Mutational analysis of a nanobody designed against SmaPI

The target was SmaPI from Serratia: MASSLVLPSAQSLAGEWQVARGDTQCRVALRADKQPAANGYQLQDEQQCLQTLLTAPAAGWRPAPDGIALLQADGATLAFFSRDGDVYRHRIGDEDGLTLKALD

The starting nanobody, numbered sequentially along its chain, was: EVQLVESGGGVVQPGGSLRLSCAASGFTISEAVLYWYRQAAGIERELIASISSGGSTNYVDSVKGRFTISRDNSENTMYLQMNSLRAEDTGLYYCAAARYDDDGDFGYYWGQGTLVTVSS

Modelled complex:
């Protein structure tokens, strides 16, 4: 299996993404602008949609070799999505069922 | 220059406890997000716990209430207290850190792993 632990750049992942569970979908922007206080990068959720899917507001994101983390403002990991092909699947925190997928 | 070194693994009986340590050098852990991963035989390495630079923690369901991640910034060391151990907890445990370096590059760094075996 691909055992690459190379960290993808924020530029390569930046763009529009969908976080979804069942019929609920949130469109968010993962930005390559830095957010050092959160040990990550800026996230835009203009409609404050992620609060309906997650336990707290998402304020940032961080690439990892094995996935993508969505972050609270202080850098706490709010959700971690493990890479599974073209879809990232939630593996930490509460129940499974959340997915993260790039749009376009 | 950045190094993470795990210690504290060993063989324990079910229901037992172990405390893992992750000593960092080449950076100050107070500026990093720290993680524990584990890898059982035949399974990909999985994130099990995290602690932010501000001290906020998160865990996968299978370890909640049994494992506690913590850190001591003065010792530049992260810990994983593992209680009520089960056979399914057997595996290699890795620490990891995510931080910006002095050049502003974002990095993700791994330790070498420490083996935990839970068997009767």
């Amino acid at each position: 299996m691909a055992s690459s632990l190379v960290l993808p750049s924020a530029q390569s992942l930046a763009g529009e993404w969908q976080v979804a569970r069942g019929d609920t979908q949130c469109r968010v922007a993962l930005r390559a602008d830095k957010q050092p206080a959160a040990n990550g990068y800026q996230l835009q959720d203009e409609q404050q949609c992620l609060q309906t899917l997650l336990t707290a507001p998402a304020a940032g994101w961080r690439p990892a070799p094995d996935g993508i983390a969505l972050l609270q403002a202080d850098g706490a990991t709010l959700a971690f999505f493990s890479r599974d092909g073209d879809v990232y699947r939630h593996r930490i925190g509460d129940e499974d069922g959340l997915t993260l997928k790039a749009l376009d | 220059e950045v190094q993470l070194v795990e210690s504290g693994g060993g063989v324990v009986q079910p229901g037992g406890s172990l405390r893992l340590s992750c000593a960092a050098s080449g950076f100050t852990i107070s500026e990093a997000v720290l993680y524990w991963y584990r890898q059982a035989a035949g399974i990909e390495r999985e994130l099990i716990a995290s602690i932010s630079s501000g001290g906020s923690t998160n865990y996968v369901d299978s370890v909640k209430g049994r494992f506690t991640i913590s850190r001591d910034n003065s010792e530049n060391t992260m810990y994983l207290q593992m209680n009520s151990l089960r056979a399914e907890d057997t595996g290699l445990y890795y620490c990891a850190a995510a931080r910006y370096d002095d050049d502003g590059d974002f990095g993700y760094y791994w330790g070498q792993g420490t083996l935990v075996t839970v068997s009767s």

All structures and binding effects described here come from computation rather than measurement.

The binder mutations Y35W/F106Y replaced a CDR1 tyrosine hydrogen-bonded to target R62 and a CDR3 phenylalanine packed against target L7, N39, Y41, R62 and P63. Under this variant, binding was predicted to be strongly disfavored relative to the starting baseline. No reliable pose emerged. Either larger side chain may have crowded the interface.

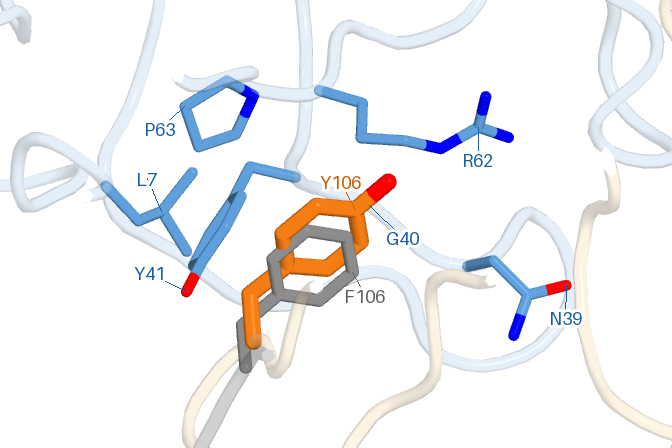
F106Y laid onto the earlier pose near target Y41 and R62, with the old side chain gray, the new orange and target residues blue. Only one of the repeated predictions is pictured each time, with dashes for its possible hydrogen bonds; a bond that most other predictions lack is treated as absent in the text.

A98T changed a CDR3 alanine that grazed target N39 and R62. Given this mutation, the variant was expected to fall far short of the baseline. It could not be placed with confidence, a result that alanine's slight contacts did not explain.

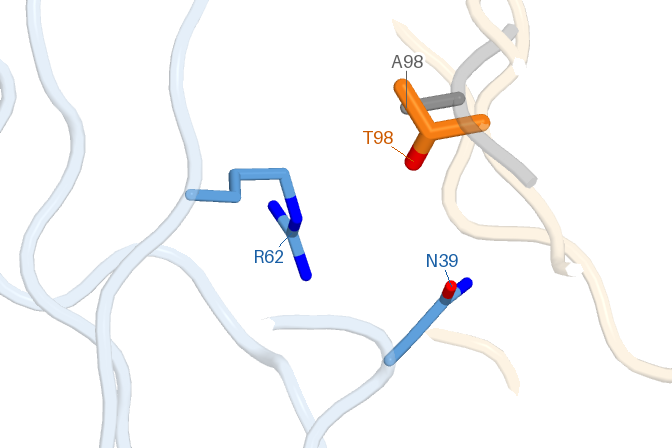
A98T beside target N39 and R62.

V33Q/A98L altered the same alanine and a CDR1 valine resting on target N39 and R62. Versus the baseline, this was predicted to be a much weaker binder. Its pose was uncertain, possibly because the longer side chains fitted poorly.

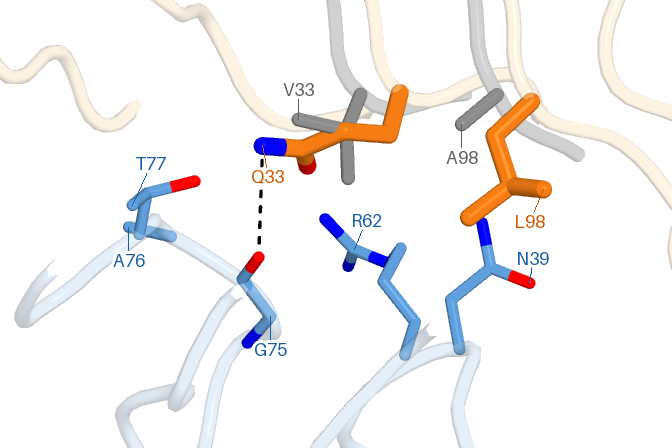
V33Q/A98L near target N39, R62 and A76.

Y100N removed a CDR3 ring that lay against target K34, P36, N39 and G40 and hydrogen-bonded to the G40 backbone. With asparagine there, the nanobody was expected to bind far worse. No dependable complex was obtained, suggesting that the ring helped anchor the loop.

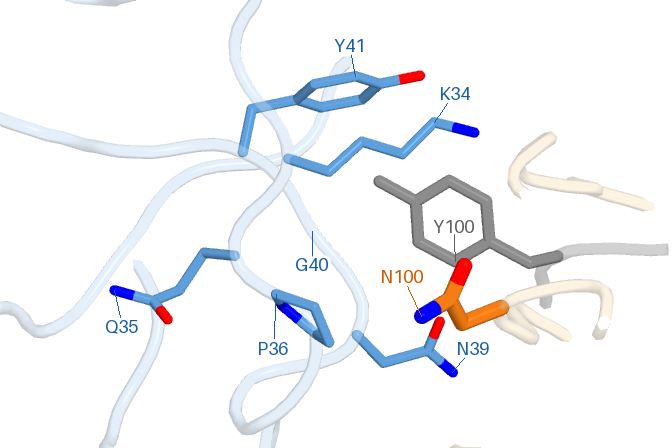
Y100N beside target K34, P36, N39 and G40.

A32V/S52E changed a CDR1 alanine marginally touching target N39 and a CDR2 serine brushing target D74, G75 and A76. The computed outcome was essentially flat, and the baseline was kept. Binder E52 packed against target A76 and T77 and hydrogen-bonded to T77, but binder E31 and V33 lost their contacts, perhaps cancelling the gain.

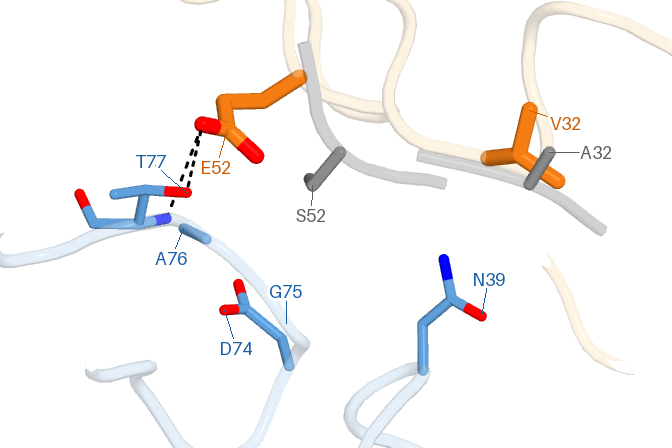
A32V/S52E near target N39, A76 and T77.

N58Y replaced a CDR2 asparagine hydrogen-bonded to the backbone of target T77. The mutation was predicted to be favorable for binding and entered the baseline. The tyrosine lay against target T77, F80 and H90, with hydrogen bonds to H90 and the F80 backbone. Its ring probably helped by covering a partly aromatic surface beyond the reach of asparagine.

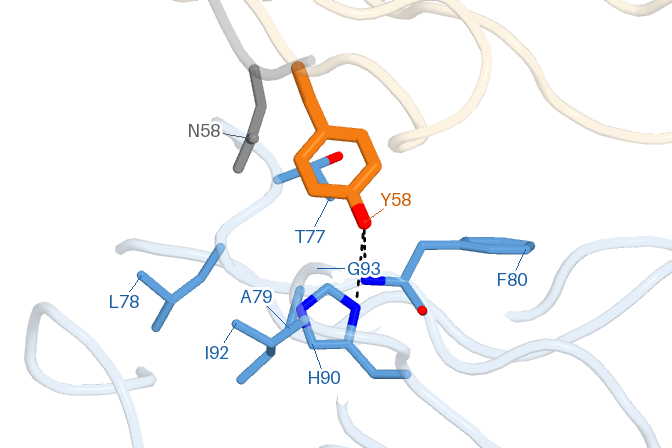
N58Y beside target T77, F80 and H90.

S52Y/S56R exchanged two CDR2 serines, the first now packed against target A76 and the second just reaching it. Under this variant, the modelled interaction was strongly disfavored. Both new residues contacted target A76, and binder R56 formed a salt bridge with target D74, while binder E31 lost its backbone hydrogen bond to target N39. These changes did not readily explain so large a decline.

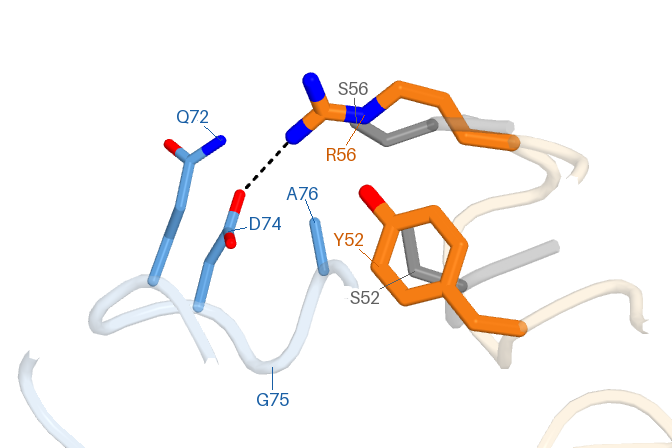
S52Y/S56R near target D74, G75 and A76.

E31D/Y100F shortened the CDR1 residue whose backbone bonded to target N39 and removed the hydroxyl from binder Y100, which contacted target K34, P36 and N39 and bonded to the G40 backbone. The variant was expected to surpass the baseline by a wide margin and replaced it. Binder D31 kept the backbone bond, and F100 extended its packing to target G40 and Y41. A better seated ring was a plausible cause, although neither mutation was tested alone.

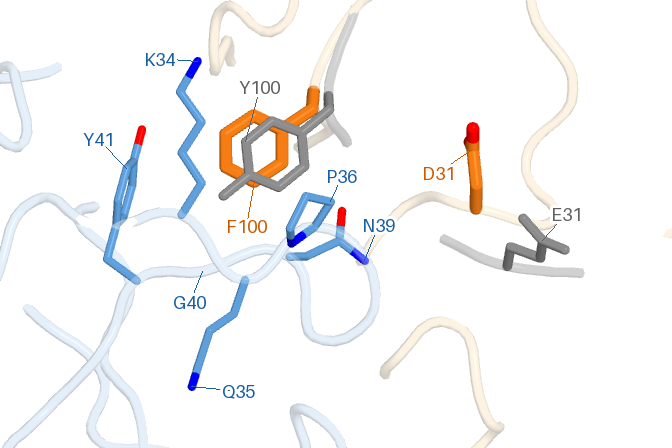
E31D/Y100F near target K34, P36, N39 and Y41.

D31S/G104E changed CDR1 and CDR3 residues whose backbones hydrogen-bonded to target N39 and K34, respectively. Computed against the baseline, binding was about level, and neither mutation was kept. Both bonds persisted, and binder E104 added a salt bridge to target K34, which may have barely repaid the cost of desolvating the charges.

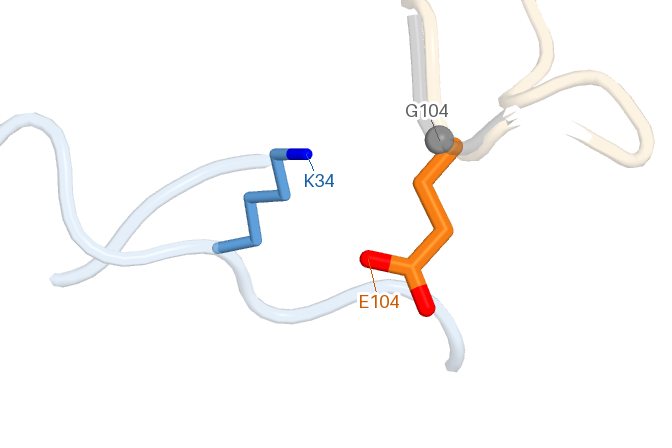
G104E beside target K34.

F100L substituted the binder ring spanning target K34, P36, N39, G40 and Y41. If given leucine, the nanobody was predicted to bind much worse. Only the contact with target P36 survived at this position, suggesting that hydrophobicity could not replace a broad, flat ring.

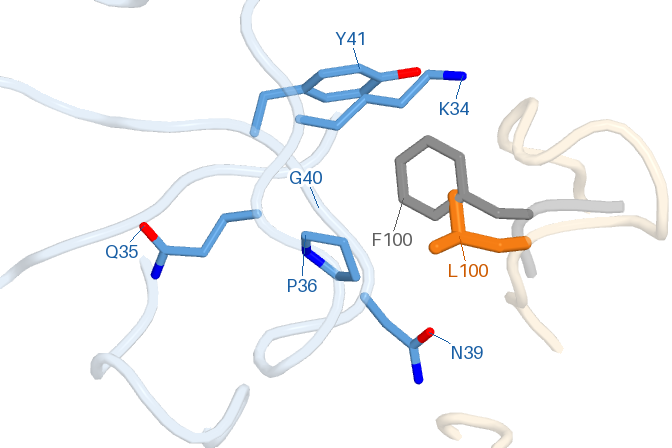
F100L beside target K34, P36 and Y41.

S52R/Y58T changed the serine skimming target G75 and A76 and the tyrosine that covered target T77, A79 and F80 and bonded to the F80 backbone. The computed outcome was strongly negative. Binder R52 gained a salt bridge to target D74, but binder T58 reached only target T77. Lost aromatic packing may have outweighed the new charge pair.

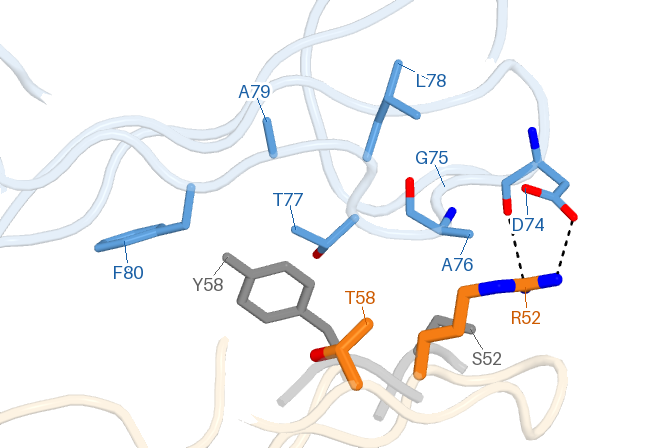
S52R/Y58T near target D74, T77 and F80.

F100D put a carboxylate in place of the ring lying across target K34, P36 and N39 to Y41. It was predicted to be highly unfavorable for binding. The aspartate contacted only target K34, forming a salt bridge that apparently could not compensate for the surface left uncovered.

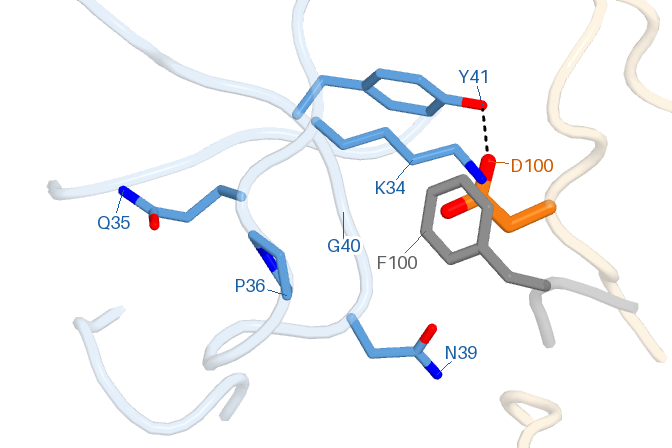
F100D beside target K34, P36 and N39.

S53L enlarged a CDR2 serine in glancing contact with target A37 and N39. Under this variant, binding was predicted to be heavily disfavored. The leucine packed against target N39, but binder D31 lost its bond to that residue, and binder F100 and W110 left target P36 and L5, respectively. The added bulk may have displaced neighboring contacts.

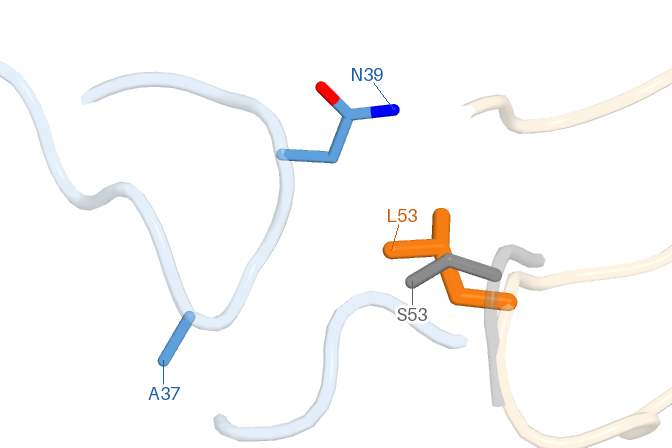
S53L beside target A37 and N39.

F100Q/Y108L removed two CDR3 rings, one on the target patch around P36 and Y41, the other on target L7, A64 and P65. The variant was expected to fall well below the baseline. Binder Q100 retained only target N39, whereas binder L108 still reached target L7 and P65. Earlier substitutions pointed to position 100 as the likelier cause.

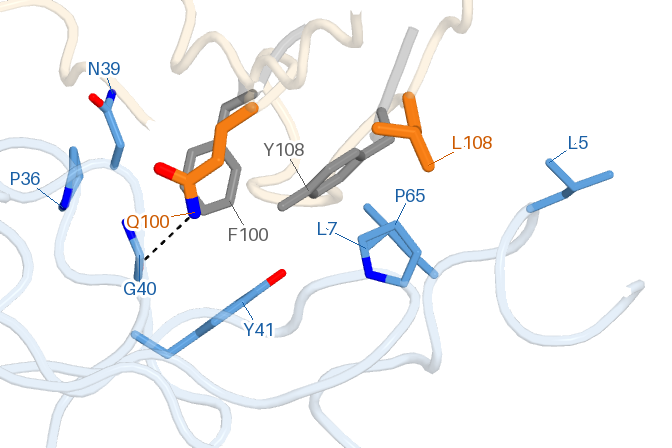
F100Q/Y108L near target L7, N39 and P65.

G107V/Y108F changed a CDR3 glycine that grazed target L7 and the tyrosine on target L7, A64 and P65. Versus the baseline, this was predicted to be the stronger binder, and both mutations were carried forward. Binder V107 still scarcely met the target, while binder F108 rested on target L7 and P65. Binder W110 gained a hydrogen bond to the target L5 backbone, and binder Y35 lost its bond to target R62. A less polar ring may have suited this nonpolar patch, but the mutations were not separated.

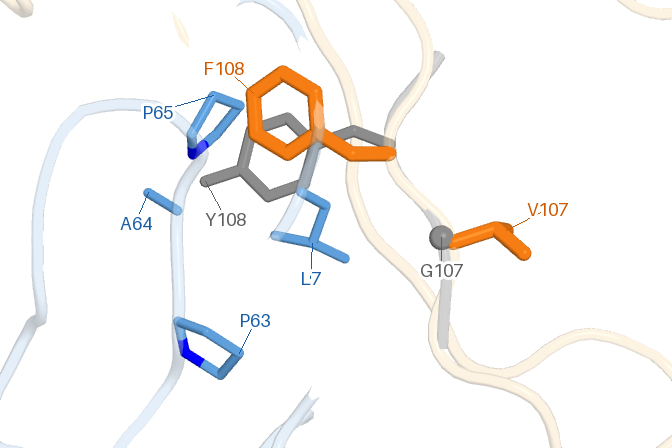
G107V/Y108F near target L7, A64 and P65.

S53V/F106T altered the serine bordering target A37 and N39 and the ring set among target L7, N39, Y41, R62 and P63. With these mutations, the nanobody was expected to bind worse. Binder V53 met target N39, and binder T106 touched target L7 and hydrogen-bonded to target Y41. The pose shifted and CDR1 lost contacts with target N39, plausibly through loss of the ring, added bulk at position 53, or both.

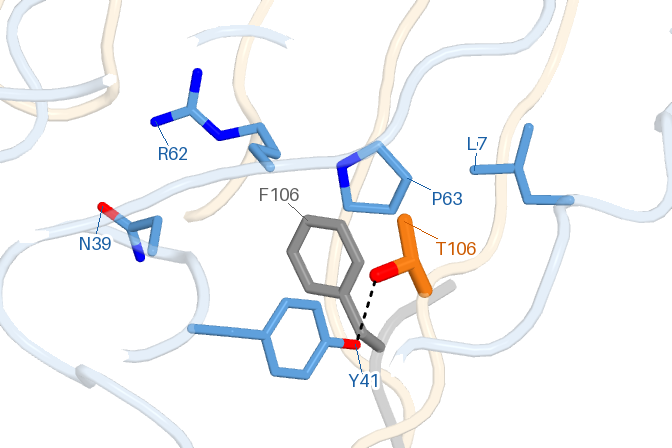
F106T beside target L7, Y41 and R62.

Y58F/A98T changed the tyrosine that covered target T77, A79, F80 and H90 and bonded to the last two, along with the alanine just touching target N39. The computed outcome was roughly flat, and the baseline stood. Binder F58 kept most of the packing without the hydrogen bonds, and binder T98 grazed target R62. The contacts did not explain why A98T was tolerated here but not in the starting design.

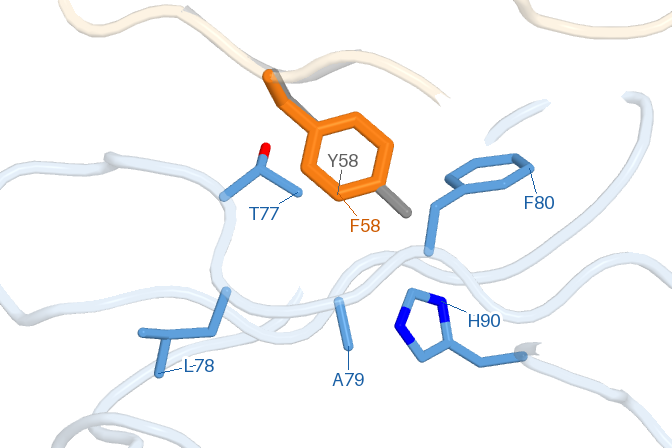
Y58F beside target T77, F80 and H90.

Y58F alone removed the hydroxyl from the tyrosine bonded to target H90 and the F80 backbone. It was predicted to be about neutral for binding and was not adopted. The ring still covered target T77, A79, F80 and H90, suggesting that packing mattered more here than the hydrogen bonds.

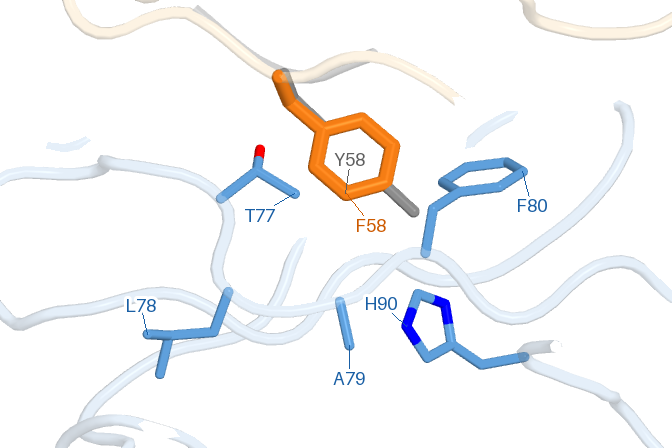
Y58F near target T77, A79, F80 and H90.

The best design carried E31D/N58Y/Y100F/G107V/Y108F, had a confidently modelled interface and was predicted to bind far better than the starting nanobody: EVQLVESGGGVVQPGGSLRLSCAASGFTISDAVLYWYRQAAGIERELIASISSGGSTYYVDSVKGRFTISRDNSENTMYLQMNSLRAEDTGLYYCAAARFDDDGDFVFYWGQGTLVTVSS

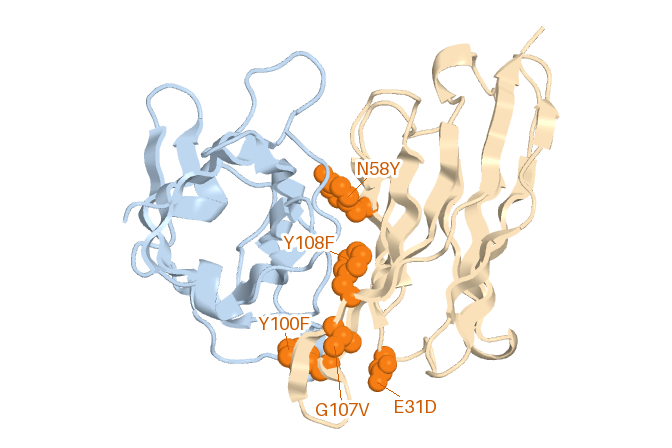
The final complex, with the target pale blue, the binder pale orange and side chains that differ from the start as orange spheres.

Overall, the predictions favored aromatic rings at binder positions 58, 100, 106 and 108. Position 58 accepted tyrosine or phenylalanine against target F80 and H90. Position 100 fared best as phenylalanine across target K34, P36 and N39 to Y41. Phenylalanine was also favored at 106, near target Y41 and R62, and at 108, on target L7 and P65, although that evidence came from paired mutations. Backbone hydrogen bonds from binder positions 31 and 104 tolerated different side chains, and binder framework residues, including Y37, L47 and W110, supplied further contacts. The predictions argued against nonaromatic residues at 100, larger hydrophobic residues at 53 and simultaneous enlargement of 52 and 56. No variant that added a salt bridge to target K34 or D74 improved predicted binding.